Scientist: How does an antibody grip a mostly helical surface where acidic and basic side chains lie among greasy ones? The target is eukaryotic translation initiation factor 4 gamma 3-like, from Euteleostomi, possibly a single domain of it.

Target: MADSSSFRVDTAVIKQRVPILLKYLDSDTEKELQALYALQASIVKLDQPPNLLRMFFDCLYDEEVISEDAFYKWESSKDPAEQNGKGVALKSVTAFFTWLREAEEESEDN

Starting antibody Fv: VH: EVQLVESGGGLVQPGGSLRLSCAASGFNVSDFEMHWVRQAPGKGLEWVASIDEVDDSISYADSVKGRFTISADTSKNTAYLQMNSLRAEDTAVYYCARYVMLALQYWGQGTLVTVSS VL: DIQMTQSPSSLSASVGDRVTITCRASQSVDDFLAWYQQKPGKAPKLLIYSADKLQSGVPSRFSGSRSGTDFTLTISSLQPEDFATYYCQQHYSTPWTFGQGTKVEIK

Predicted starting complex, target first:
Amino acid sequence: MADSSSFRVDTAVIKQRVPILLKYLDSDTEKELQALYALQASIVKLDQPPNLLRMFFDCLYDEEVISEDAFYKWESSKDPAEQNGKGVALKSVTAFFTWLREAEEESEDN
Amino acid sequence: EVQLVESGGGLVQPGGSLRLSCAASGFNVSDFEMHWVRQAPGKGLEWVASIDEVDDSISYADSVKGRFTISADTSKNTAYLQMNSLRAEDTAVYYCARYVMLALQYWGQGTLVTVSS
Amino acid sequence: DIQMTQSPSSLSASVGDRVTITCRASQSVDDFLAWYQQKPGKAPKLLIYSADKLQSGVPSRFSGSRSGTDFTLTISSLQPEDFATYYCQQHYSTPWTFGQGTKVEIK
Repeated sequence: MADSSSFRVDTAVIKQRVPILLKYLDSDTEKELQALYALQASIVKLDQPPNLLRMFFDCLYDEEVISEDAFYKWESSKDPAEQNGKGVALKSVTAFFTWLREAEEESEDN
Repeated sequence: EVQLVESGGGLVQPGGSLRLSCAASGFNVSDFEMHWVRQAPGKGLEWVASIDEVDDSISYADSVKGRFTISADTSKNTAYLQMNSLRAEDTAVYYCARYVMLALQYWGQGTLVTVSS
Repeated sequence: DIQMTQSPSSLSASVGDRVTITCRASQSVDDFLAWYQQKPGKAPKLLIYSADKLQSGVPSRFSGSRSGTDFTLTISSLQPEDFATYYCQQHYSTPWTFGQGTKVEIK
């Protein structure tokens, strides 16, 4: 099986769109959460290519488009309207959340 | 705390076999891409192999294809590199590393493999 | 395969100097480029990921930049502990490849 490189996030495109995304989301955790649900649904429509959701999470965090609080709310959410594809999505981003918790601990060393 | 400890290196004759282990703690190997990178004495770094159990993908450098097999055992939280048909040019320190957030962020301290008669 | 050509192979500089190391990819690697520092007898240590993002715990004197397929690692004020060999690495496509390394020596 080939690498999943046939579906890739173009980081330049995301970087170009960051100002618009930040203005639209208005640093509102609930809007950020809704954006993550929309991303989840979009990935389901693409038949959940491996690693695609994780690549988006990495970029959205790194460009500070989505807050840590919003990511954690998405992770723990039990909203019955947003469960389609959630099991596969959670598995695909386990590395991201594990890293996020590790990064928090490193920051706390002072 | 994330730690990676490689073991299994040693002296082996050409044509021989050796299995390297990368014991992980602080995370589950099945959740991450795990990589092997080697460094011949006095030389640079060379990527060797990767395994990602999330998408069931495995990749190898051309120099080791057909001779090396990467695997992982979730119950022992350990990644492995089975090295067969060893050659002198396989002599190197072998590092395992965990890939996360677009880099090999965590590395073990390496295990030395020497292939000589 | 994507080749990473790193220059210079070695350099000597004084404490406090600005040091620049370059790395050229043979084709586009987007921002999937990392910089590592390696001291003798030690494993490599991540300095920069995504071409220009500083890894947690790395001193701010280190920075990275990209112009097309050309990547630069800069040490703004060289310190004695910066004696090491530095590697760039692309992870855009397999096989992943490293530059050949740049050894930094202090005069």

Colleague: It has to cover nonpolar surface while finding partners for the polar groups it buries. All structures and outcomes here are computed from modelled complexes, not measured. Numbering is sequential along each chain, and each round is compared with the template, the best design so far.

Scientist: What happens to binding with heavy-chain D55S?

Colleague: It likely goes up, and this becomes the template. In CDR-H2, the aspartate rests on target P50 and hydrogen-bonds to target N51, whereas serine keeps only the packing. Elsewhere, heavy-chain M101 reaches target F96, and heavy-chain Y106 loses its hydrogen bond to target E106. Shedding a charge beside proline may outweigh the lost bonds.

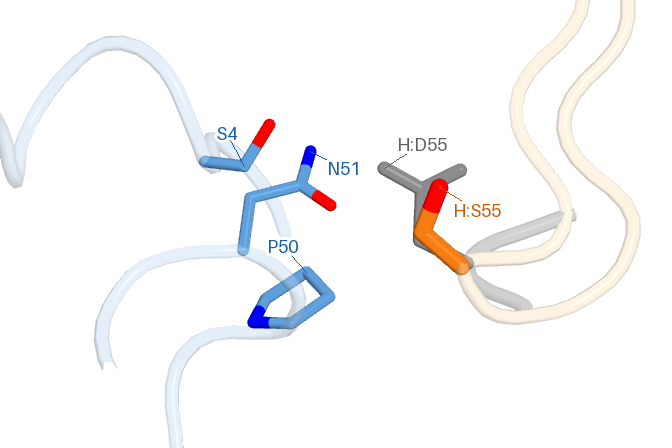
Heavy-chain D55S near target S4, P50 and N51, with the old side chain gray, the new one orange and target residues blue. Here and below, any dashes link polar atoms that lie close in one sampled model; the text counts only contacts that most of the models share.

Scientist: Is it true that heavy-chain Q105R binds more poorly than the template?

Colleague: No, it is predicted to bind more strongly, and it is carried forward. This CDR-H3 position trades a hydrogen bond to target W99 for packing against it, while light-chain S50 gains a hydrogen bond to target D62. Arginine's long chain and flat, charged tip plausibly suit an aromatic ring.

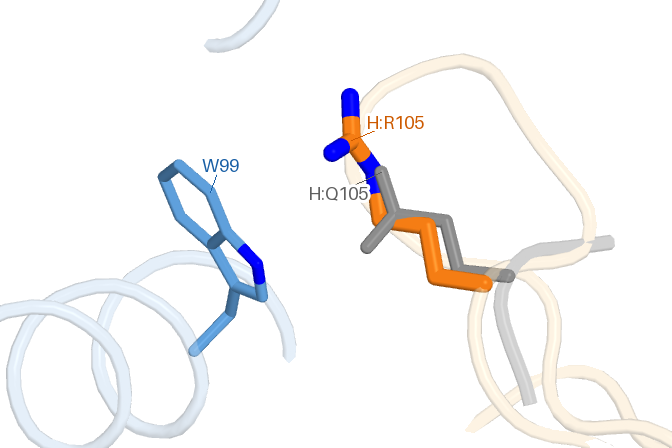
Heavy-chain Q105R beside target W99.

Scientist: Does light-chain F32L undermine what the template does well?

Colleague: No, predicted binding keeps pace, so the template stays. The CDR-L1 phenylalanine lies against target T11 and M55, while leucine only grazes target R8 and T11. A new backbone hydrogen bond between light-chain S50 and target K15 may offset the lost packing.

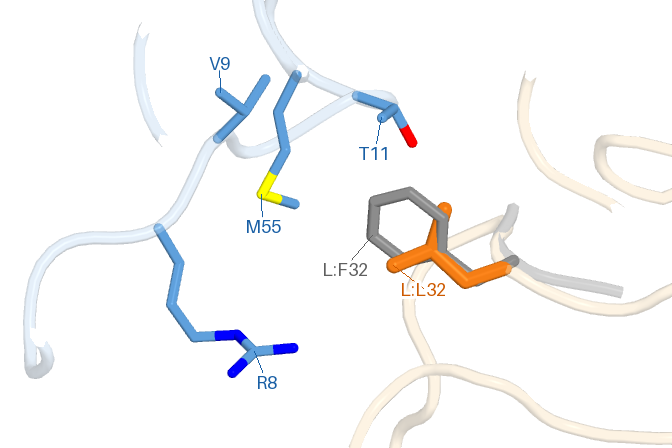
Light-chain F32L with target R8, V9, T11 and M55.

Scientist: With light-chain Y92R, would the complex be more or less stable?

Colleague: About equally stable in the model, and we keep tyrosine. Both residues lean on target R8 from CDR-L3, but the arginine variant lacks the backbone hydrogen bond to it. Light-chain D30 also lets go of target T11, suggesting that this edge has some slack.

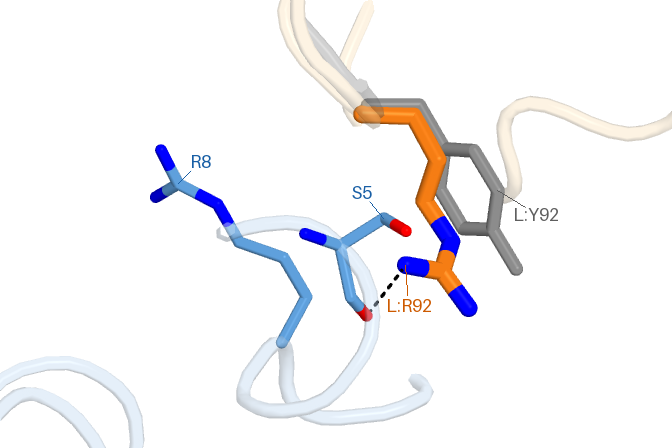
Light-chain Y92R near target S5 and R8.

Scientist: What does heavy-chain R98K do to binding?

Colleague: It likely falls sharply, so arginine stays. This CDR-H3 residue forms a salt bridge with target E102, and with lysine the complex cannot be modelled with confidence. Since the charge is unchanged, I infer that arginine's reach or its forked hydrogen-bonding tip matters.

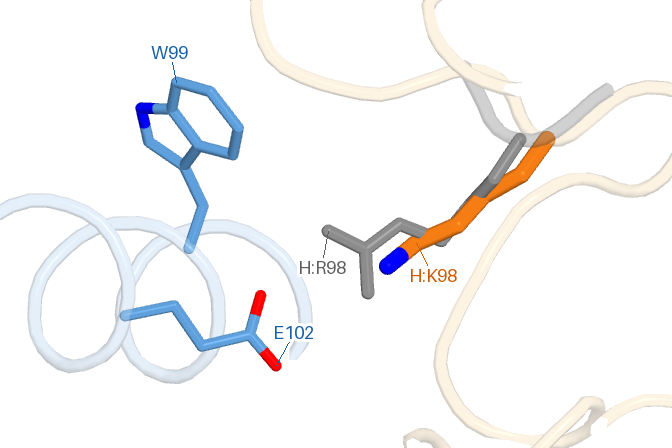
Heavy-chain R98K with target W99 and E102.

Scientist: Am I right to suspect that heavy-chain M101H weakens binding?

Colleague: No, predicted binding is stronger, and this is the new template. In CDR-H3, methionine nestles against target D58, Y61, D62, F96 and W99. Histidine gives up Y61 and F96, keeps the rest and adds hydrogen bonds to both aspartates. Its compact polar ring probably satisfies carboxylates that methionine merely covers.

Meanwhile, heavy-chain V100 gains contact with target A95, heavy-chain R105 leaves target W99, and light-chain S50 loses its hydrogen bond to target D62.

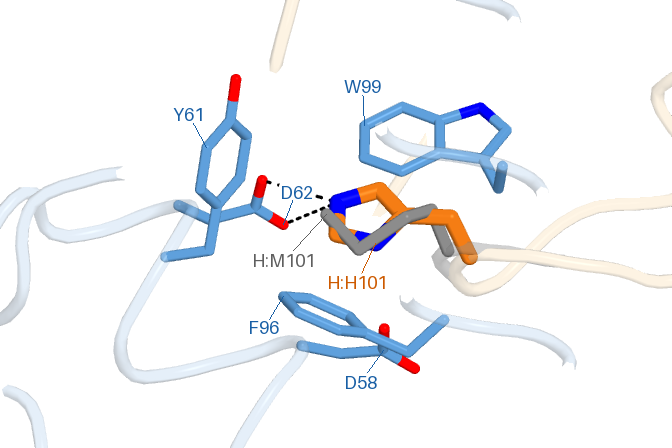
Heavy-chain M101H among target D58, Y61, D62, F96 and W99.

Scientist: Does heavy-chain E53Q undercut the template?

Colleague: No, it is expected to hold level, and it is not adopted. Neither side chain makes lasting contact with the target from this CDR-H2 position, which may be why the charge matters little. Heavy-chain V2, in the framework, slips off target E102 without evident cost.

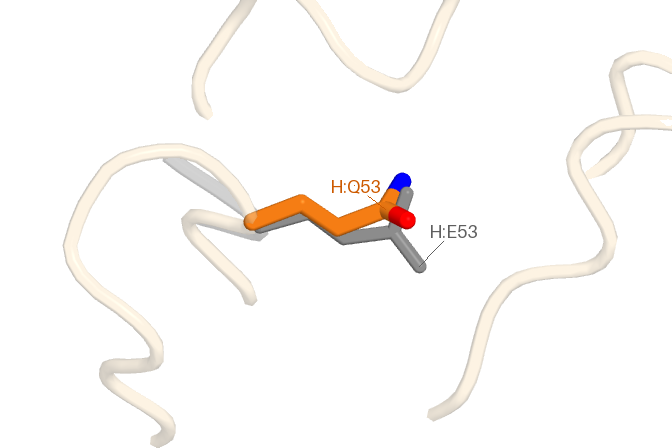
Heavy-chain E53Q, with no target residue close enough to draw.

Scientist: Would heavy-chain F27L make the complex more or less stable?

Colleague: Much less stable, by prediction, so phenylalanine stays. It only brushes target E102, and leucine has no persistent contact. Heavy-chain V2 comes off that glutamate too, but that was harmless in the previous round. The contacts don't explain the drop; perhaps the ring supports the shape of its loop, CDR-H1.

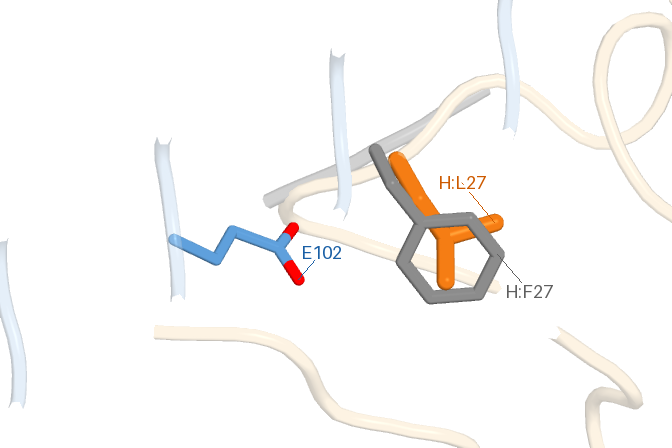
Heavy-chain F27L near target E102.

Scientist: What happens to binding with heavy-chain F32Q?

Colleague: It likely stays put, as does the template. This CDR-H1 ring covers target A95 and T98, and glutamine retains only A95. A new salt bridge between heavy-chain D52 and target R54 may compensate.

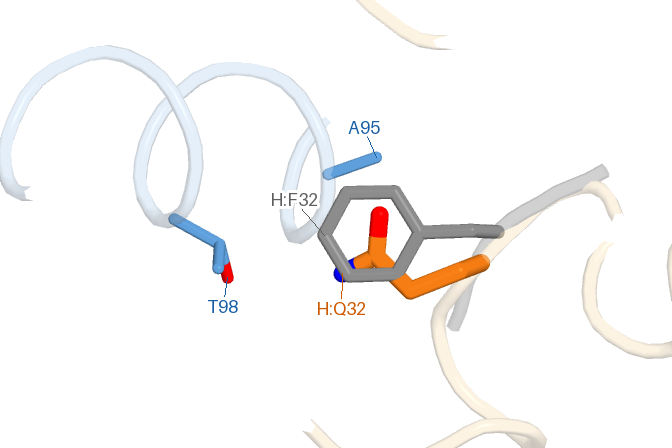
Heavy-chain F32Q beside target A95 and T98.

Scientist: Is heavy-chain N28Q a poorer binder than the template?

Colleague: No, computed binding is comparable, and we keep asparagine. Neither amide settles against the target from this spot in CDR-H1, so the extra length seems to offer nothing. Heavy-chain V2 again loses touch with target E102.

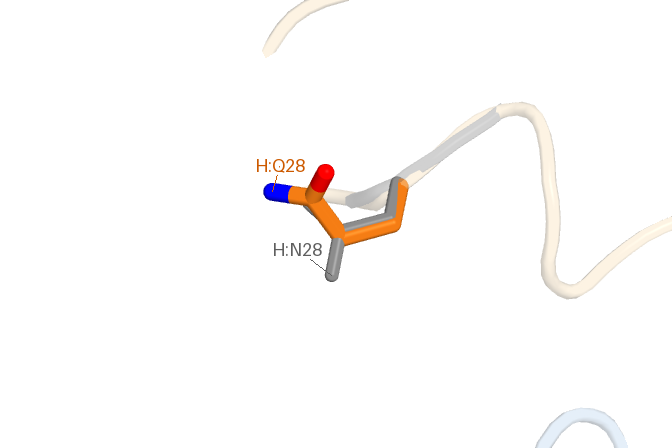
Heavy-chain N28Q, with no target residue near enough to show.

Scientist: Does light-chain S50I undermine the template's hold?

Colleague: No, it keeps pace in the predictions and is set aside. In CDR-L2, serine skims target K15 and D62, and isoleucine skims only K15. A greasy side chain probably finds little to bury among these charges. The contact between heavy-chain V2 and target E102 also lapses.

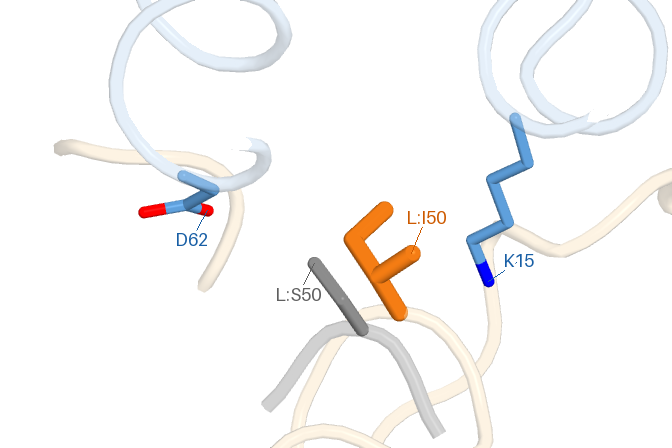
Light-chain S50I near target K15 and D62.

Scientist: If heavy-chain H101K goes in, is the complex more or less stable?

Colleague: Far less stable in the model, so histidine remains. Lysine forms a salt bridge with target D62 and lies along target D58, Y61 and W99, but histidine's hydrogen bonds to the aspartates are gone, as is the heavy-chain V2 contact. Even methionine apparently does better here, so burying a full charge may cost more than the bridge repays.

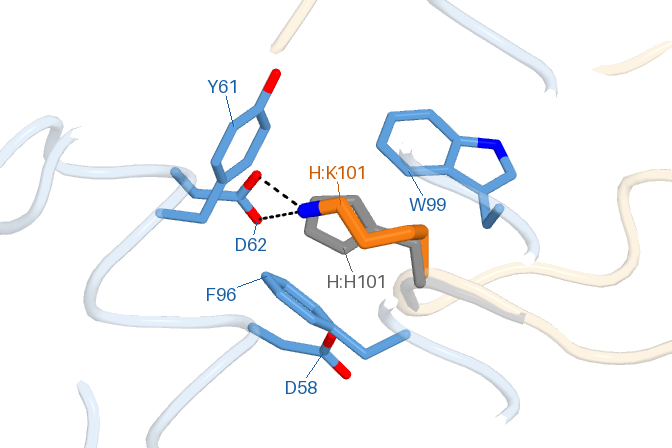
Heavy-chain H101K among target D58, Y61, D62, F96 and W99.

Scientist: How does binding respond to light-chain S93T?

Colleague: It likely holds steady, and the template is unchanged. The CDR-L3 serine has only a glancing contact with target R8, which threonine loses, so little seems to be at stake. Heavy-chain V2 parts from target E102 here too.

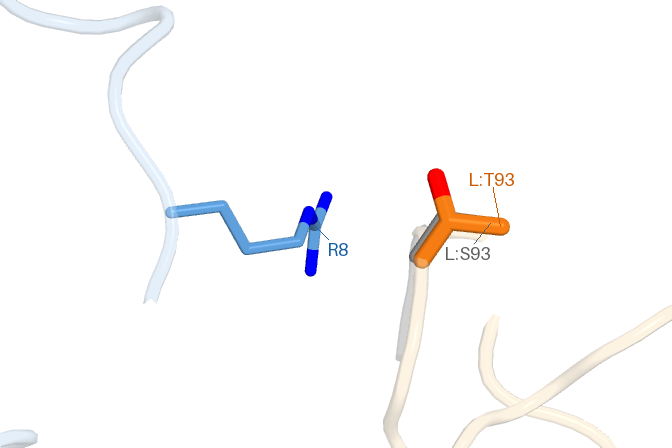
Light-chain S93T near target R8.

Scientist: Is it true that light-chain S50D binds less well?

Colleague: No, predicted binding is similar, and serine stays. Where serine hardly meets target K15 and D62, aspartate makes a salt bridge with K15 but sits close to the negative charges of target D62 and E63. Attraction and repulsion may cancel. Heavy-chain V2 once more leaves target E102.

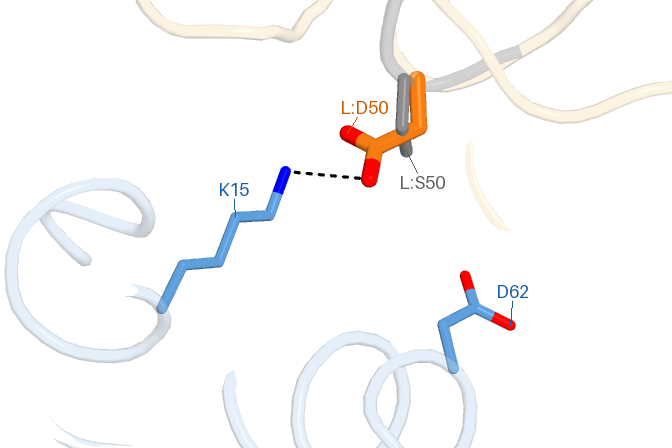
Light-chain S50D with target K15 and D62.

Scientist: Does heavy-chain H101W undermine what the template achieves?

Colleague: Yes, it is predicted to undermine it badly, and histidine is kept. Histidine bonds to target D58 and D62 and packs against target W99, while tryptophan yields no trustworthy arrangement of the complex. The larger ring system may not fit a space that accepts histidine or methionine.

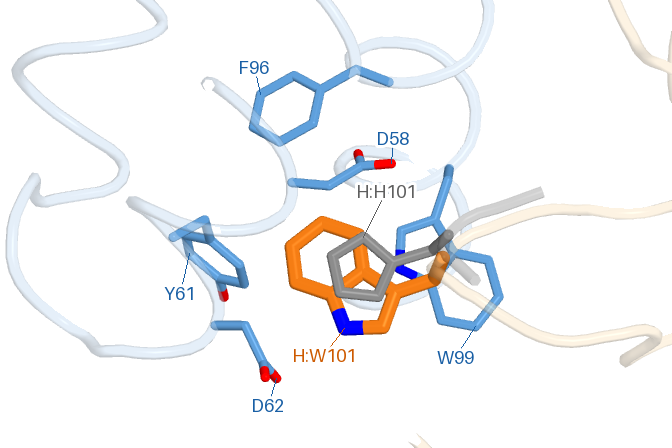
Heavy-chain H101W with target D58, Y61, D62, F96 and W99.

Scientist: Which design comes out best overall?

Colleague: The one carrying heavy-chain D55S/Q105R/M101H. It is predicted to bind far better than the start, and its interface is modelled with confidence.

Final design: VH: EVQLVESGGGLVQPGGSLRLSCAASGFNVSDFEMHWVRQAPGKGLEWVASIDEVSDSISYADSVKGRFTISADTSKNTAYLQMNSLRAEDTAVYYCARYVHLALRYWGQGTLVTVSS VL: DIQMTQSPSSLSASVGDRVTITCRASQSVDDFLAWYQQKPGKAPKLLIYSADKLQSGVPSRFSGSRSGTDFTLTISSLQPEDFATYYCQQHYSTPWTFGQGTKVEIK

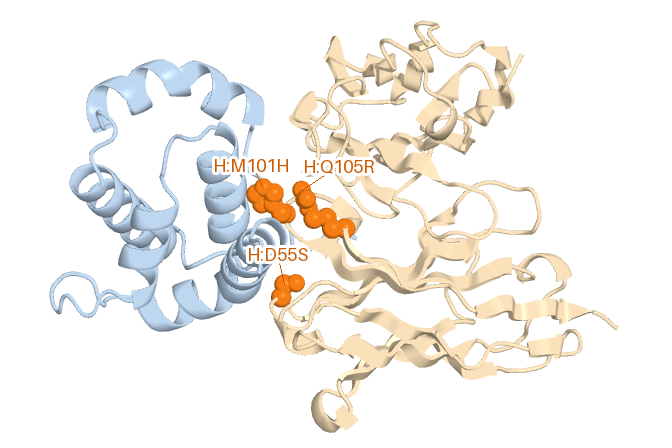
The whole final complex, with the target pale blue, the binder pale orange and side chains that differ from the start as orange spheres.

Scientist: So what does this target want from a binder?

Colleague: The predictions favor an interface centred on CDR-H3. They prefer a compact hydrogen-bonding ring, heavy-chain H101, against target D58, D62 and W99, and an arginine, heavy-chain R98, paired with target E102. Nonpolar heavy-chain V100 covers target A95 and W99, though it is never varied. They also favor small, neutral heavy-chain S55 beside target P50, and arginine over glutamine at heavy-chain 105, although its contact with target W99 does not persist.

Around that centre, untested salt bridges join heavy-chain E33 to target R54, light-chain D31 to target K15 and light-chain K53 to target E63. Heavy-chain 28, 32 and 53 and light-chain 32, 50, 92 and 93 tolerate the substitutions tried, without predicted gain.

The models argue against lysine or tryptophan at heavy-chain 101, lysine at heavy-chain 98, and leucine in place of the aromatic ring at heavy-chain 27. At the centre of this site, a matching charge appears insufficient unless the shape fits too.